# Mutating a minibinder against a TetR family regulator

The target is a TetR family transcriptional regulator from Actinomycetota.

Target sequence: MSRDVDERILAAAYELLAERGIGGLTVEAVAERAGVAKTTIYRRYRNSADLATAAIAHFDVDVDAAEQHEDLRDALLAFLIAFGSKLETVGLDVLGTMLVERDDSDALRLHRERVVEPHRERMDVIVRAAQERGQVRADFDGLLALELLVGSFFARHVAGRPMPVEEWARQAVDLLWRGMAP

Starting binder: SELREELDKEYEEVRKEFFDLADRIAEENPDLTDEEVDRLNLVAAAFVILFHFYLDFQEMVAQ

Structure prediction before any mutation:
């Protein structure tokens, strides 16, 4: 019974996320859509933003993420397609929210410490393996490649490119890869 | 898979840290408006969602 209630809350939140974006999600709207009291939601989630992250993690079963890639180029392409598709679901206002954070923000410090640094360490291992296989040049910076690819979604959005996300991703990775190849 | 279970655990730990940070800032600054507190929570969620996407990438390139 309580598991069924959790599922209704998360499903309602995910639907409203797709309709309104993260900035438009409210506990009131989720409670109404799910047929539960607001207090039922607050017992489980701190606020609507917390609920949004839970809904995304719960329903964002990524079939592409289940595929493992030995070729770094194929992995970058699969990631960029998946990332772009997820942004179409939750909206680019997620990335915009981070962009207005000041450099001395506690949230940016936490992100750099818990996300960026460990990810850089992981990327160093992956890049060294790709270099040993002759896939990339000796001074390849995998984190920079991801930063360029992720950051380009802002430019794509602002420019209003009519190209479907998959086609755009293929061309973006192809362009980047010509600069990374041995 | 075992990797996915490890990544899910890491996700929940980092998610908790971001929302604990937002809560701490709100507690330390009781003069913040409801809109400013909502902003803190949106910032936390944005970083958590980006982290979720990065964990998907780590799974894609795992050996």
């Amino acid at each position: 019974m309580s598991r069924d209630v959790d599922e209704r809350i998360l499903a309602a939140a995910y639907e409203l996320l797709a309709e309104r974006g993260i900035g438009g999600l409210t506990v009131e709207a989720v409670a109404e859509r799910a047929g539960v009291a607001k207090t039922t939601i607050y017992r489980r989630y701190r606020n609507s933003a917390d609920l949004a992250t839970a809904a995304i993690a719960h329903f964002d079963v990524d079939v592409d993420a289940a595929e493992q890639h030995e070729d770094l180029r194929d992995a970058l392409l699969a990631f960029l397609i998946a990332f772009g598709s997820k942004l179409e679901t939750v909206g680019l206002d997620v990335l915009g929210t981070m962009l207005v954070e000041r450099d001395d923000s506690d949230a940016l410090r936490l992100h750099r410490e818990r996300v960026v640094e460990p990810h850089r360490e992981r990327m160093d291992v992956i890049v060294r393996a790709a270099q040993e296989r002759g896939q990339v040049r000796a001074d390849f910076d995998g984190l920079l490649a991801l930063e360029l690819l992720v950051g380009s979604f802002f430019a794509r959005h602002v420019a209003g490119r009519p190209m479907p996300v998959e086609e755009w991703a293929r061309q973006a990775v192809d362009l980047l890869w010509r600069g990374m190849a041995p | 898979s075992e990797l996915r279970e490890e990544l899910d655990k890491e996700y929940e730990e980092v998610r908790k840290e971001f929302f604990d940070l937002a809560d701490r800032i709100a507690e330390e600054n009781p003069d913040l408006t409801d809109e400013e507190v909502d902003r803190l929570n949106l910032v936390a969620a944005a970083f958590v969602i980006l982290f979720h996407f990065y964990l998907d990438f780590q799974e894609m390139v795992a050996q």

All structures and binding changes here come from a computational model of the interface, and none is measured.

1. A46G is predicted to leave the stability of the complex about unchanged. A46, in the binder's second helix, rests on target V94 and T97, whereas glycine only grazes V94, L95 and M98. The methyl group seems dispensable, and the starting binder remains the best design so far.

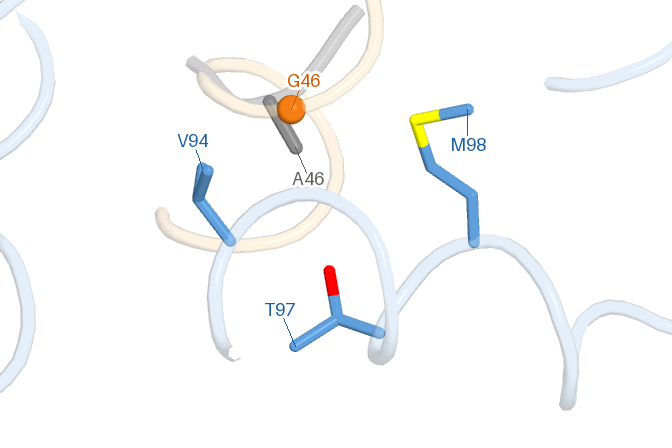
A46G near target V94, T97 and M98, with the old side chain in gray, the new in orange and target residues in blue. These views use one predicted model apiece and draw its polar contacts as dashes; the discussion ignores those that don't recur across predictions.

2. R15E/F51I is less likely to bind, by the model. R15, in the first helix, forms a salt bridge with target D50 and a hydrogen bond to target T53; glutamate holds neither. Isoleucine at 51 keeps the contact with target V115. The charge reversal is the likelier cause, although this variant cannot separate the two mutations.

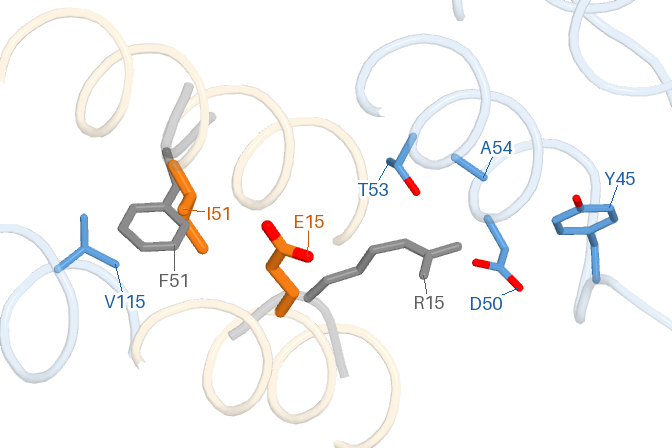
R15E/F51I with target D50, T53 and V115.

3. F57L/Q58H makes little difference to predicted stability and is not kept. Near the end of the second helix, leucine still reaches target F79 and L146 but loses phenylalanine's contacts with A75, L76 and M123. Histidine preserves glutamine's hydrogen bond to target H119 and packs against H119, R122 and M123. A loss and a gain may be cancelling.

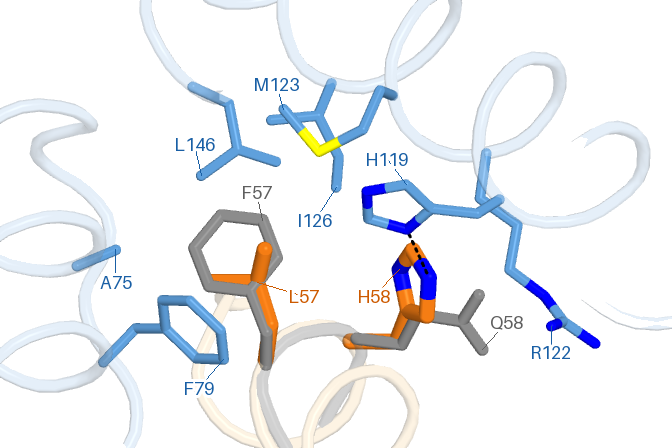
F57L/Q58H among target A75, F79, H119, R122, M123 and L146.

4. V43Y is predicted to destabilize the complex severely. V43, in the second helix, lies against target E101. The model cannot place the tyrosine variant reliably, so its contacts are unknown, though the ring may simply be too large for this spot.

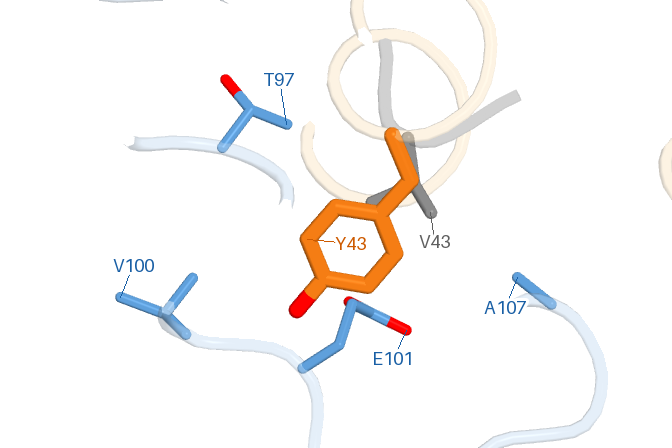
V43Y laid onto the earlier design's pose, beside target T97, V100, E101 and A107.

5. With R39H, the binder is about as likely to bind as before, by the model. R39, in the second helix, only brushes target T97, V100 and E101, and histidine brushes E101 alone. Arginine makes no salt bridge here, so there is probably little to lose. The mutation is not kept.

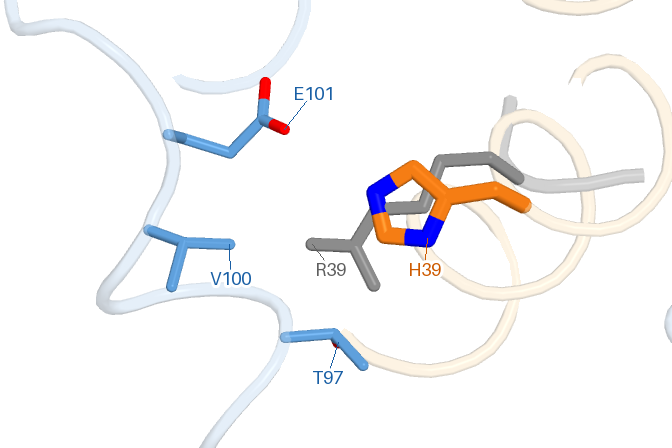
R39H near target T97, V100 and E101.

6. A46M is predicted to destabilize the complex. Methionine retains alanine's contacts with target V94 and T97 and adds M98, but binder H52 loses its hydrogen bond to target D60, and binder Y54 leaves target F79. Since glycine is tolerated, a plausible reading is that a long side chain nudges the helix out of place.

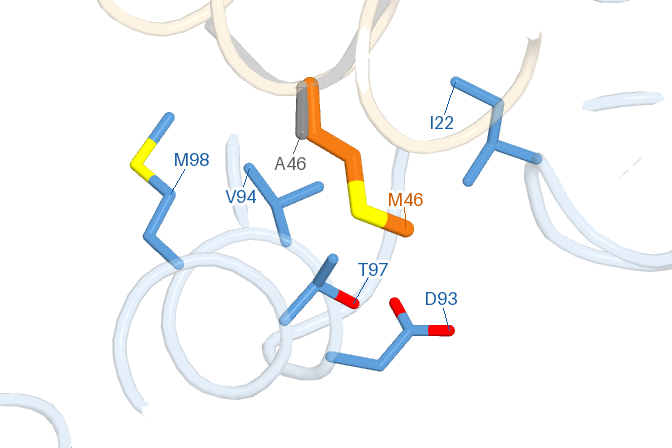
A46M against target V94, T97 and M98.

7. R15D makes binding less likely, by the model. Like glutamate, aspartate loses arginine's bonds to target D50 and T53, and binder Y11 again lets go of target T53 and A57. This single mutation shows that position 15 matters by itself, presumably because an acidic side chain cannot pair with the acidic D50.

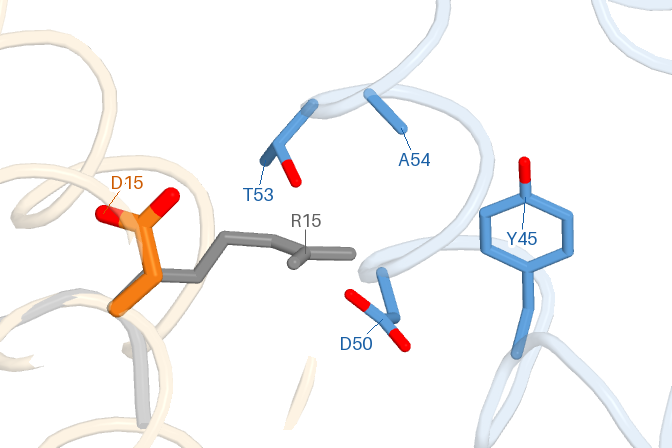
R15D near target D50, T53 and A54.

8. Q58F is predicted to stabilize the complex. Glutamine hydrogen-bonds to target H119 and leans on R122. Phenylalanine gives up that bond but packs against H119, R122 and I126, while binder F51 also gains contact with H119. Covering this partly nonpolar surface appears to be worth more than the hydrogen bond. Q58F becomes the best design so far, and the following variants build on it.

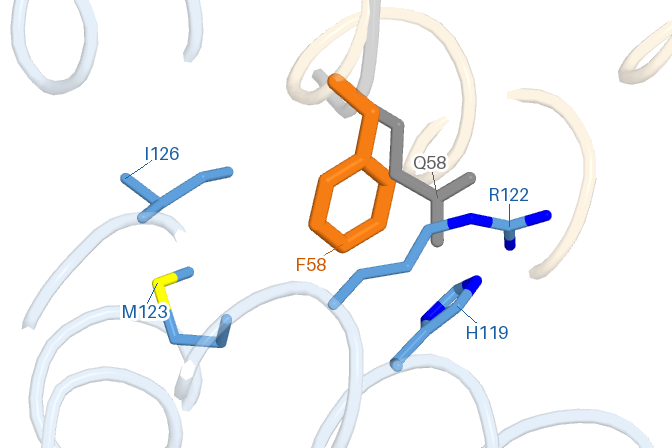
Q58F with target H119, R122, M123 and I126.

9. The model rates F53M/F58E less likely to bind than the best design so far. In the middle of the second helix, methionine keeps target F83 and K86 and trades V90 for F79. Glutamate at 58 gains a hydrogen bond to target H119 and a salt bridge with R122 but loses I126. The new polar bonds apparently do not make up for removing two rings, and either mutation could be responsible.

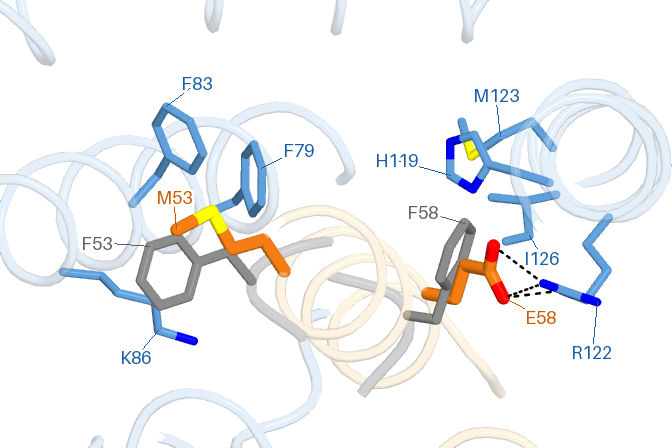
F53M/F58E among target F79, F83, K86, H119, R122 and I126.

10. L21Q is predicted to destabilize the complex greatly. L21, in the first helix, packs against target D106, A107 and L110. With glutamine the binder shifts its pose: residue 21 now meets target H111, R114 and V115, and binder E13, V14 and E17 lose their contacts with R114. Leucine's nonpolar side chain probably helps hold this helix in register.

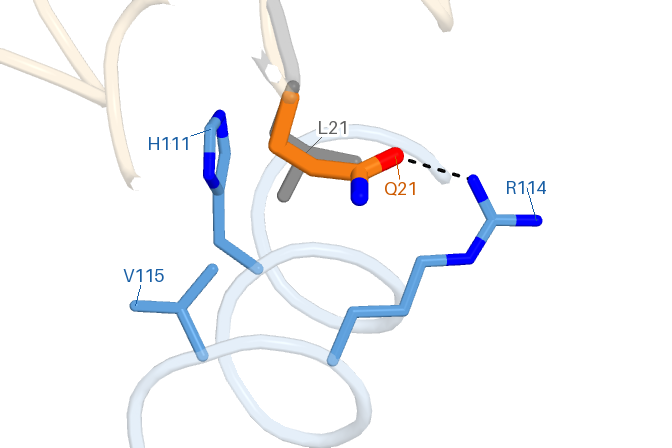
L21Q with target H111, R114 and V115, showing the old binder laid onto the new pose.

11. L7V/F57Y is far less likely to bind, by the model. L7, in the first helix, merely skims target R122, and valine makes no lasting contact. F57 fills a hydrophobic pocket of target L72, A75, L76, F79, M123 and L146, of which tyrosine retains only F79. Its hydroxyl likely fits poorly there, although L7V may contribute too.

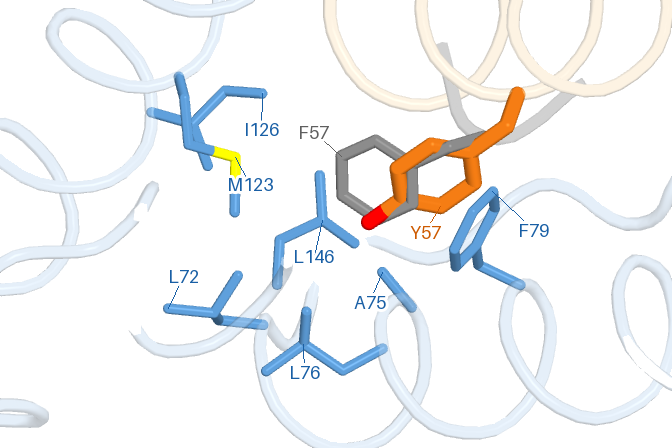
F57Y with target L72, A75, L76, F79, M123 and L146.

12. For F18T/E59K, the prediction is a strongly destabilized complex. F18, in the first helix, covers target A107, L110 and H111, while the smaller threonine reaches only L110. Late in the second helix, lysine at 59 keeps the backbone hydrogen bond to target Q68 and adds contact with V63. Losing the ring is the more probable cause, though it is not tested alone.

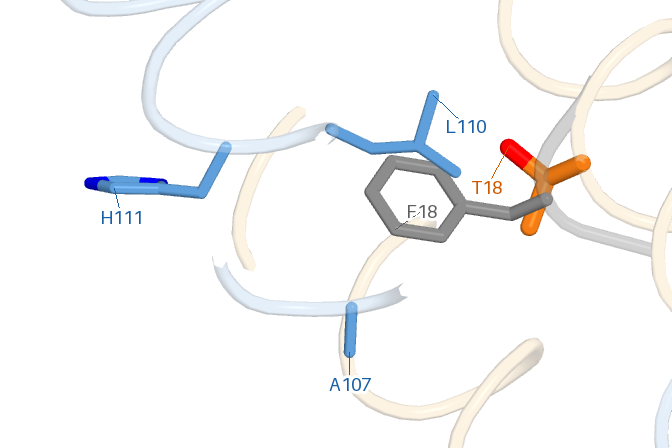
F18T beside target A107, L110 and H111.

13. F19R/L21R makes binding much less likely, by the model. F19, in the first helix, lies across target R46, A49, D50 and T53, with its backbone hydrogen-bonded to R46. Arginine keeps only the packing on R46, bringing like charges together. At 21, arginine forms a salt bridge with target D106 but loses A107 and approaches the positive R109. Lost packing and repulsion could be at work at both positions.

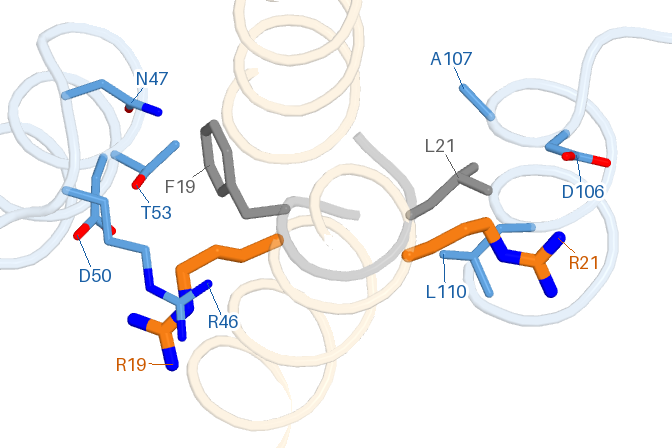
F19R/L21R with target R46, D50, T53, D106, A107 and L110.

14. A45N/F47S is predicted to destabilize the complex. In the second helix, asparagine keeps alanine's contact with target A49 and adds a hydrogen bond to T53. F47 nestles among target M98, E101, A107, L108 and H111, whereas serine reaches only H111, through a hydrogen bond. The new bonds probably cannot replace the ring's packing, though the two mutations' effects are not separated.

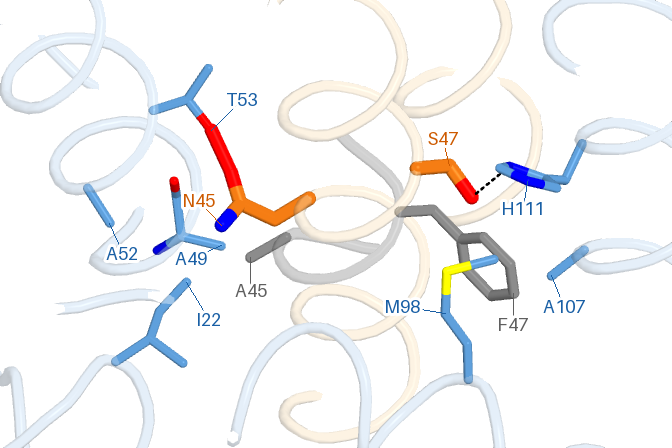
A45N/F47S with target A49, T53, M98, A107 and H111.

15. F51H/E59L is more likely to bind, by the model. Histidine at 51 stays on target V115 but loses H119, and leucine at 59 keeps the backbone hydrogen bond to target Q68. Elsewhere, binder I49 gains target T53 and binder A45 loses target A49. These contacts do not explain the gain, and neither mutation can be credited alone. Both join Q58F in the best design so far.

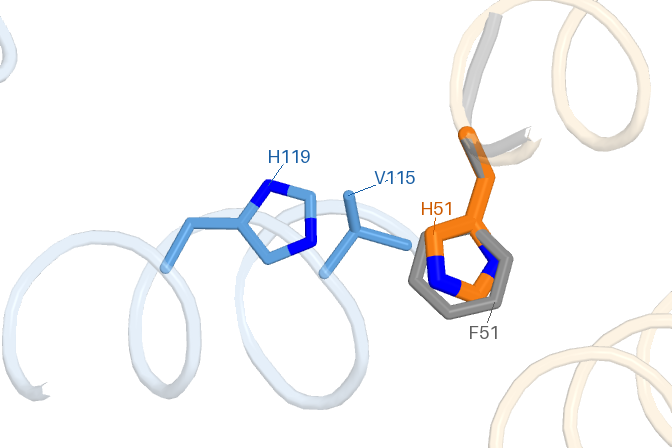
F51H beside target V115 and H119.

16. A46G/Y54M leaves predicted stability roughly where it was and is not kept. Glycine again only grazes target V94, L95 and M98. Y54, in the second helix, touches target F79, H119, L146 and V150, and methionine retains all but H119. A flexible nonpolar side chain seems able to stand in for this ring.

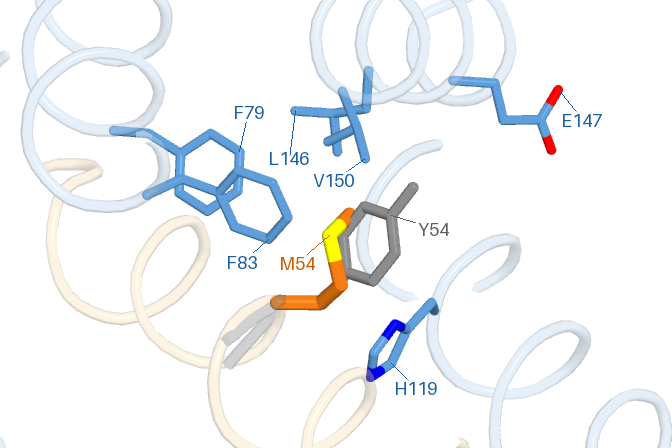
Y54M among target F79, H119, L146 and V150.

The best design overall is F51H/Q58F/E59L. By the model, it is far more likely to bind than the starting binder, and its interface is predicted with confidence.

Final binder: SELREELDKEYEEVRKEFFDLADRIAEENPDLTDEEVDRLNLVAAAFVILHHFYLDFFLMVAQ

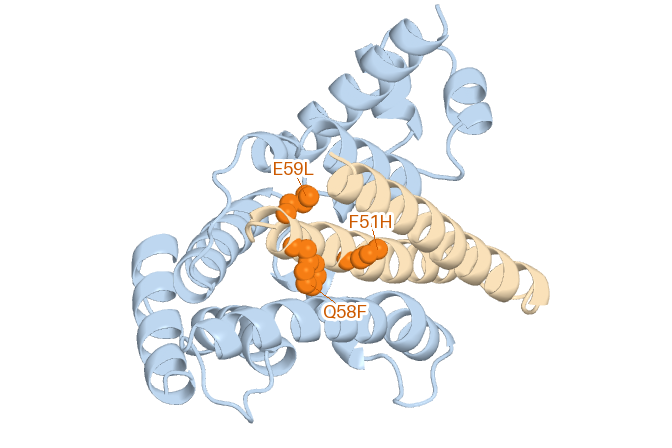
The final complex, with the target in pale blue, the binder in pale orange and side chains that differ from the start as orange spheres.

Against this target, the predictions favor nonpolar packing from both binder helices. On the first helix, they favor leucine at 21 against target D106 and A107, and arginine at 15 to pair with target D50. Phenylalanines at 18, on target A107, L110 and H111, and at 19, on target R46 and A49, also look worth keeping, though that evidence comes from paired mutations. Acidic binder residues form salt bridges with target R46, R114 and R122, but their importance is untested.

On the second helix, the predictions favor phenylalanine at 58 over target H119, R122 and I126. Paired mutations also point to a large nonpolar side chain at 47, by target M98 and L108, and a fully nonpolar one at 57, in the pocket around target F79 and L146. Positions 43 and 46 do well with small side chains, H51 and L59 are favored as a pair, and positions 39 and 54 tolerate the changes tried.

The predictions argue against an acid at 15, a polar side chain at 21, added bulk at 43 or 46 and, less certainly, a hydroxyl at 57. Every variant that trades a well-packed phenylalanine for a new hydrogen bond or salt bridge is predicted to bind less well.